# Side-chain swaps in a minibinder against a Helicobacter YhcH/YjgK/YiaL family protein

The starting design was a 76-residue minibinder modelled against a YhcH/YjgK/YiaL family protein from Helicobacter. Nothing here was made or assayed, so every structure and binding effect is a prediction.

Target sequence: MAILGKLNTLEHLFRKTRELETLYSYLTNMLTSEHAWHQALRNQKEGSSKRPLEHGMHAMEIVYRPTQDGVLETHRAYVDFLLVVEGSELVLWNDITDLKVQDSYDASIDRQTYYAHSNPCAIPMHAGMLGIFMDYDAHTTRPMDSKLVRKVVAKVPKELIKLKL

Starting design: DVPLELYANDEELAKYLLTLLRKSGLITEEQKKEALAAYEAARKEKGLGDDDDEMTAFRVDVKEASRARSIIKNHA

This is the structural model for those sequences.
């Protein structure tokens, strides 16, 4: 089951380990308008930028114009922490047990893809909202009413996932 | 085929984006190799190393430009 909520409300999930507290600080800085990292994303052209983080984590910092649905995907080595910084998009979600595999797992890109489901769960994600997707949480995005989305996908080694519920 | 401009701030990201296009049938392995080589050459010409986070543009001709653009701009 995916975890969804506002980053500020979900702070408690990050308190169990120093690694996760460091991740929370990074995500908070991405929402802080005066922070250099936020400003870099605000000034970024459409595309992706990779930012190394501590403890084997990294982040994909993404600016794009939504035009069509993505492809449902899962990852095995990393857990996705998706934070919307500006704009809105729908996240489409399905448990992988309800899906037909499209491309089998490819370790070189840490990715498996699935054919679209006729009835996905669709959840609006707005600025300041966080989604956490485990290896059974197939996820992608669908356009909403925003012409531009700025977001972060932090890639967290699964070994670091010790969330405090 | 239509030229697609991509941006990446390191070689591993550039390779990752090209691999997504290759696996989707939108470019050939040869096109992937040529585009990655062009990316590396562009960074070398600017004196950029692995520690430099400057975005560098590179190009590849793709089939189905709308789908290709979606893949490289909204990957997760």
């Amino acid at each position: 089951m995916a975890i969804l909520g506002k980053l500020n409300t979900l702070e408690h999930l990050f308190r169990k380990t120093r690694e996760l507290e460091t991740l929370y600080s990074y995500l908070t800085n991405m929402l802080t308008s005066e922070h250099a990292w936020h400003q870099a994303l605000r000034n970024q052209k459409e595309g992706s930028s990779k930012r190394p983080l501590e403890h084997g984590m990294h982040a994909m910092e993404i600016v794009y114009r939504p035009t069509q649905d993505g492809v449902l995907e899962t990852h095995r080595a990393y857990v996705d922490f998706l934070l919307v910084v500006e704009g809105s998009e729908l996240v489409l979600w399905n448990d992988i047990t309800d899906l037909k595999v499209q491309d089998s797992y490819d370790a070189s890109i840490d990715r498996q893809t699935y054919y679209a489901h006729s009835n996905p769960c669709a959840i609006p994600m707005h600025a300041g909202m966080l989604g956490i997707f485990m290896d059974y949480d197939a996820h992608t995005t669908r356009p909403m009413d925003s012409k531009l989305v700025r977001k972060v996908v932090a890639k967290v080694p699964k070994e670091l996932i010790k969330l405090k519920l | 085929d239509v030229p697609l401009e991509l941006y990446a701030n390191d070689e591993e990201l550039a390779k990752y984006l090209l691999t997504l296009l290759r696996k989707s049938g939108l470019i050939t392995e040869e096109q992937k190799k040529e585009a990655l080589a062009a990316y590396e050459a562009a960074r070398k010409e600017k004196g950029l190393g692995d520690d430099d986070d400057e975005m560098t543009a590179f190009r590849v001709d793709v089939k189905e430009a709308s789908r290709a653009r979606s893949i490289i701009k909204n990957h997760a």

The binder's first helix and the loop before it lay along target strand residues S48 to K50 and M60, reaching across to loop residues D106, I109 and R111. Its third helix ran past target E46, Q68 and Y64, and its tail ended near target H75, V153 and K155.

Each mutant was built on the template, the best design up to that point, and compared with it. Swaps always refer to binder residues.

## 1. I72→D

The I72→D mutant came out far behind in the prediction. In the third helix, I72 had only grazed target S48, and with aspartate the binder found no reliable placement. So slight a contact does not explain the loss, though aspartate may have disturbed the helix or its packing within the binder.

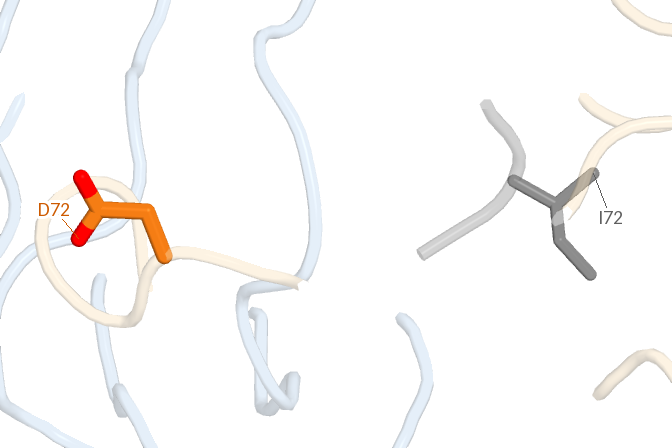
I72→D overlaid on the template's pose, with the old side chain gray and the new one orange; target residues, blue in these close-ups, are too distant to appear. The close-ups each come from a single predicted structure, whose polar contacts are dashed; the text counts only contacts that most of the models share.

## 2. L13→F and Y16→F

Together, L13→F and Y16→F were predicted to weaken binding. In the first helix, L13 had rested against target S48, S49, K50 and M60, and F13 kept all but S48. Y16 had touched target M60 and I109, whereas F16 reached only I109. Binder N9 also lost its hydrogen bond to target S49. A bulkier ring at 13 or the missing hydroxyl at 16 could have been responsible.

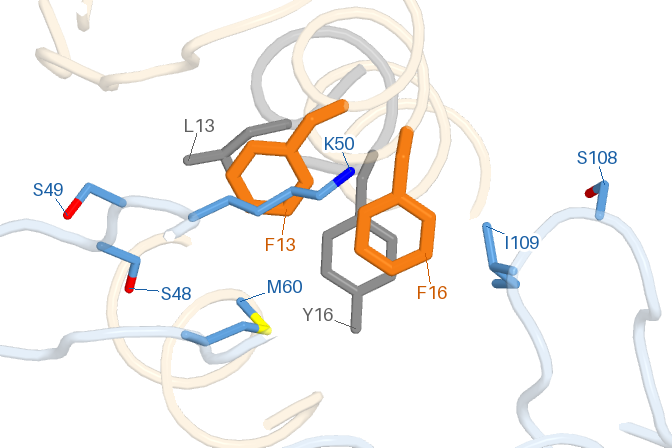
L13→F and Y16→F with target S48, S49, K50, M60 and I109.

## 3. N9→Y and A76→H

The mutant carrying N9→Y and A76→H was predicted to bind much more weakly. Loop residue N9 had hydrogen-bonded to target S49 and the backbone of K50. Terminal A76 had nestled against target V153, its backbone bonding to target H75 and K155. With both enlarged, the pose became uncertain, and neither swap could be blamed alone.

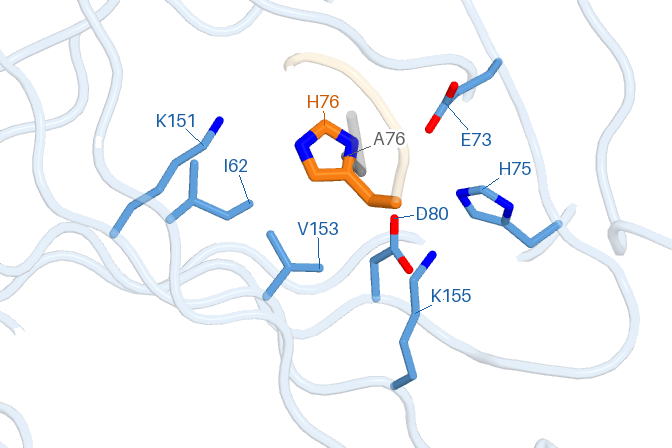
A76→H with target H75, V153 and K155.

## 4. N74→V and H75→L

Making N74→V and H75→L was expected to hurt. At the end of the third helix, N74 had formed hydrogen bonds with target Y64, T141 and K151. Binder H75 had bonded to target S48 and leaned on M60. Neither new side chain can hydrogen-bond, which may be why the mutant had no dependable pose.

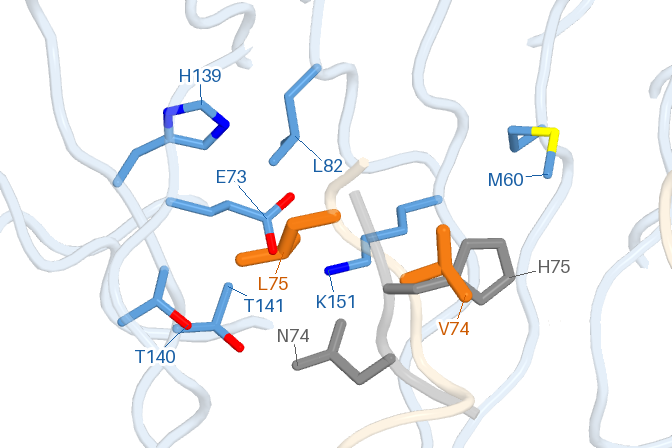
N74→V and H75→L overlaid on the template's pose, near target M60, T141 and K151.

## 5. N9→S

On its own, N9→S fell far behind in the prediction, and the binder could not be placed with confidence. Serine is polar but shorter than asparagine, and probably could not reproduce the amide's bonds to target S49 and the K50 backbone.

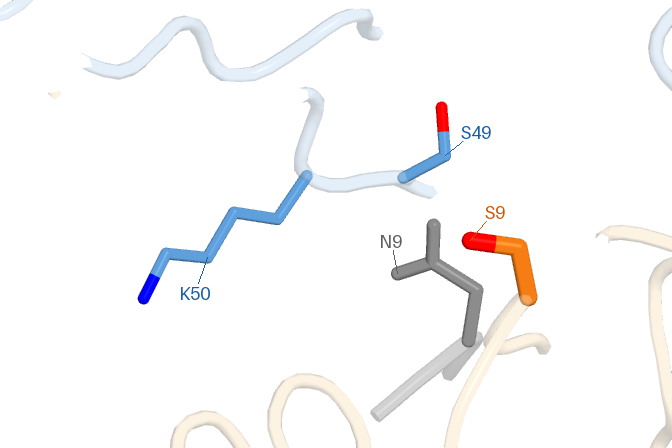
N9→S beside target S49 and K50.

## 6. A76→Y

With A76→Y alone, predicted binding was weaker and the pose unresolved. Alanine's methyl group had met target V153 while its backbone bonded to target H75 and K155. A large ring may not have fitted without displacing that backbone.

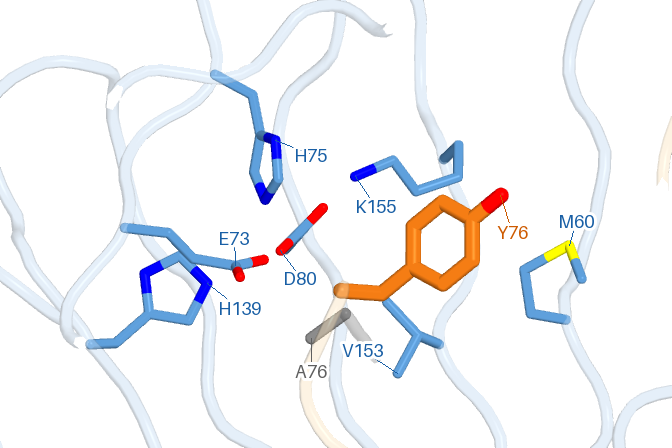
A76→Y among target H75, V153 and K155.

## 7. L13→D and I72→L

The pairing of L13→D and I72→L was expected to hurt badly. No trustworthy pose remained to replace the contacts of L13 with target S48 to K50 and M60, or the faint touch of I72 on S48. A carboxylate beside methionine seemed the likelier problem, although the swap at 72 may have contributed.

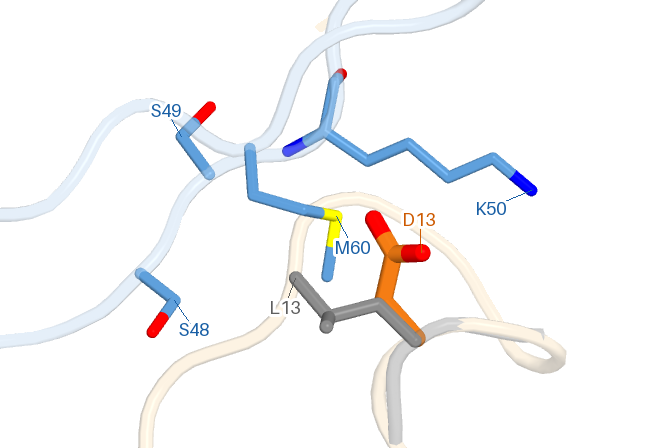
L13→D overlaid on the template's pose, with target S48, S49, K50 and M60.

## 8. K73→Y

K73→Y came out ahead in the prediction and became the template. The lysine, in the third helix, had formed a salt bridge with target E46. Tyrosine instead lay against target G47, I62 and Y64, and its backbone hydrogen-bonded to K151. Binder M55 gained contact with target G47 and S48, and binder N74 with target G70. Covering this largely nonpolar patch with a ring was apparently worth more than the charge pair.

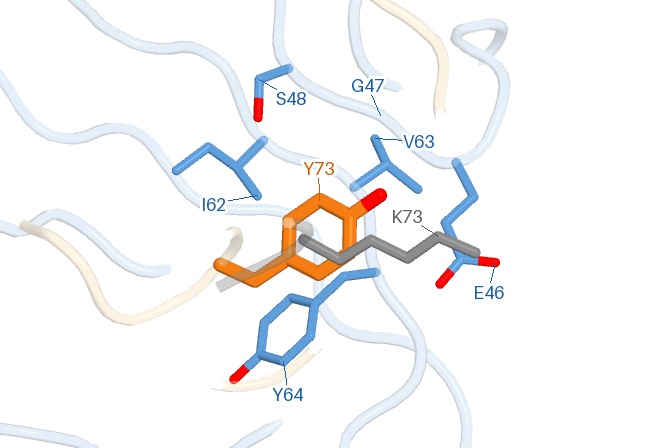
K73→Y with target E46, G47, I62 and Y64.

## 9. N9→T and L20→G

Predicted binding dropped sharply with N9→T and L20→G, which left no convincing pose. Threonine lacks the amide that had bonded to target S49 and K50. Glycine removed the side chain that had met target I109, and it also tends to loosen helices. Either change could have mattered.

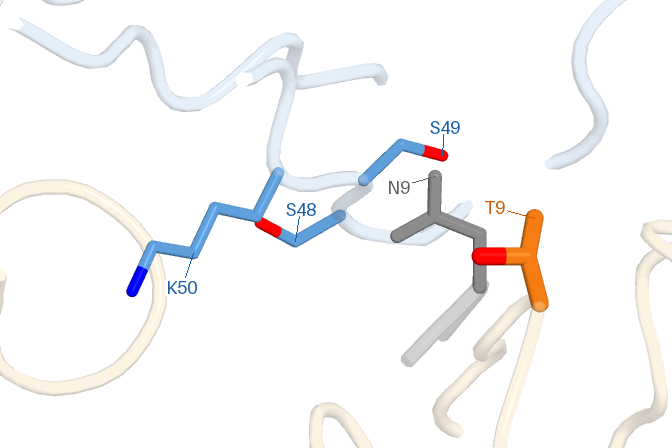
N9→T beside target S48, S49 and K50.

## 10. L13→E

The L13→E mutant was predicted to bind far more weakly. Glutamate kept contact with target K50 but gave up S48, S49 and M60. The backbone hydrogen bond between binder Y7 and target S48 disappeared, as did the packing of binder K23 against target D106 and binder M55 against target G47. Even with a lysine nearby, the site appeared to suit a negative charge poorly.

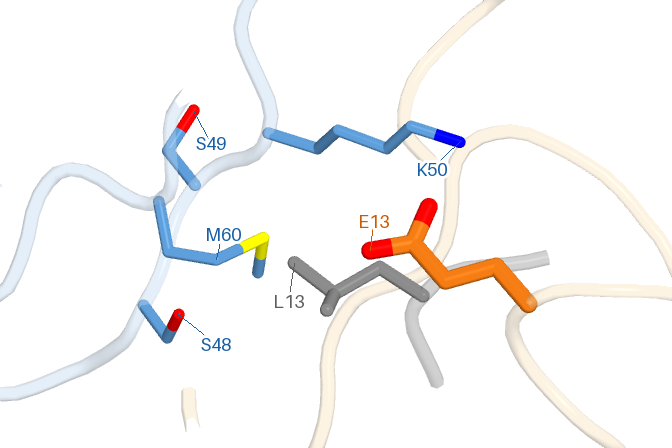
L13→E with target S48, S49, K50 and M60.

## 11. S66→D

S66→D was expected to help, and it was carried forward alongside Y73. In the third helix, serine had hydrogen-bonded to target T67 and Q68 and rested against Q68. Aspartate kept only the packing against Q68, so the contacts did not account for the gain.

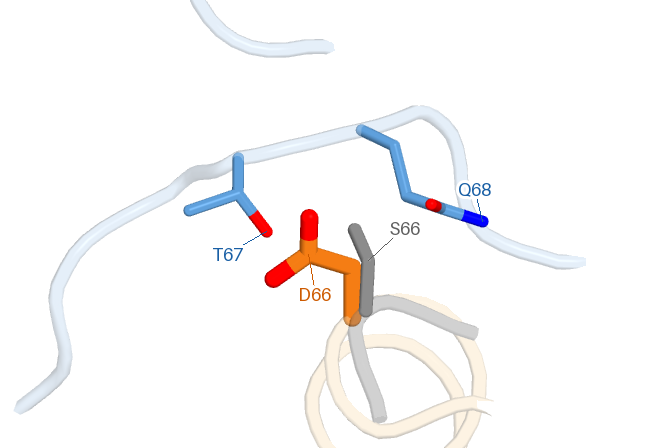
S66→D beside target T67 and Q68.

## 12. L17→A and N74→D

Combining L17→A with N74→D put the mutant far behind in the prediction. L17, in the first helix, had just brushed target S48, and alanine made no consistent contact. D74 kept asparagine's contacts with target G70 and T141, adding hydrogen bonds to T140 and the T141 backbone, while binder D10 gained contact with target K50. However, D74 sat close to the like charge of target E73. That repulsion, or poorer internal packing without L17, may have outweighed the additions.

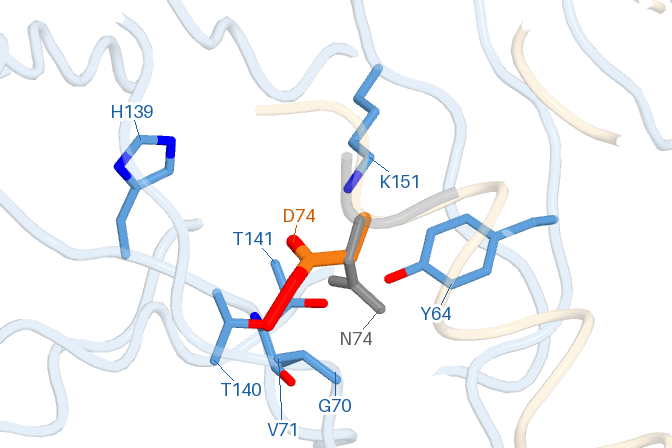
N74→D with target G70, T140 and T141.

## 13. Y7→V and N9→G

Much weaker binding was predicted for Y7→V with N9→G. In the first strand, V7 preserved the backbone hydrogen bond to target S48 but lost tyrosine's contact with K45. G9 made none of asparagine's bonds to target S49 and K50, and merely skimmed S48. Binder Y73 picked up target E46, while binder M55 lost target G47. The result matched the other replacements of N9, although V7 may have shared the cost.

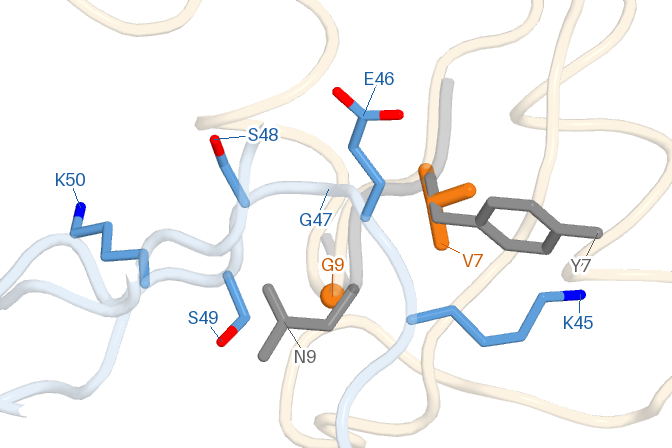
Y7→V and N9→G along target K45 to K50.

## 14. L6→I and A8→V

The mutant with L6→I and A8→V was predicted to bind more tightly and became the template. Both positions lay in the first strand. Position 6 had no persistent target contact before or after, whereas V8 settled against target S48, which alanine had scarcely reached. Binder D10 gained target K50, and binder L13 and M55 lost target S49. Both new residues are β-branched and may have steadied the strand, but their contributions were not separated.

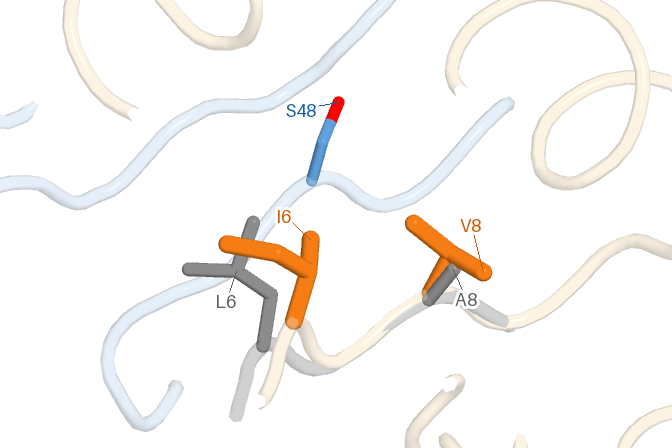
L6→I and A8→V with target S48.

## 15. L13→H

L13→H came out about level in the prediction, so the template was kept. Histidine retained leucine's contacts with target S48 and M60, reached K50 and hydrogen-bonded to S48. Binder M55 regained target S49, but binder V8 lost target S48 and binder D10 lost target K50. The gains and losses seemed to cancel.

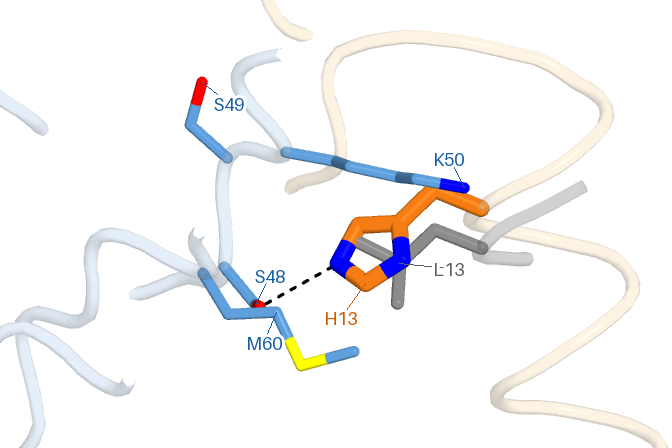
L13→H with target S48, S49, K50 and M60.

## The final design

The best design was mutant 14, carrying L6→I, A8→V, S66→D and K73→Y. It came out far ahead of the start in the prediction, with a confidently modelled interface.

Final sequence: DVPLEIYVNDEELAKYLLTLLRKSGLITEEQKKEALAAYEAARKEKGLGDDDDEMTAFRVDVKEADRARSIIYNHA

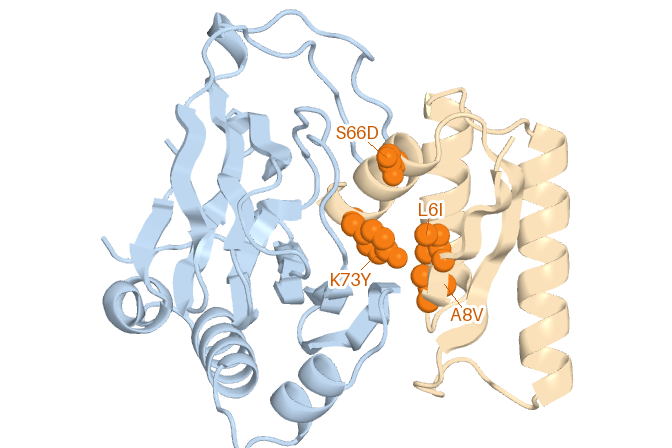
The final complex, with the target pale blue, the binder pale orange and the side chains that differ from the start as orange spheres.

## What this target wants

The predictions favor a binder that follows the target strand from S48 to K50. That means backbone pairing from binder Y7, β-branched residues at 6 and 8 (tried only together), and asparagine at 9, where every mutant with a replacement fell far behind. Position 13, against target M60, suits leucine or histidine rather than an acid. Binder Y16, L20 and K23 extend the modelled interface to target I109, R111 and D106, though none was changed alone.

At the other end, the predictions favor tyrosine at 73 over target G47, I62 and Y64, aspartate at 66 for unclear reasons, and a small residue at 76 beside target V153. Keeping the neutral amide of N74 near target T141 and K151 looks prudent, though that evidence came from paired swaps. They argue against negative charge at binder positions 13 and 72, and possibly 74, and against a bulky ring at the C terminus.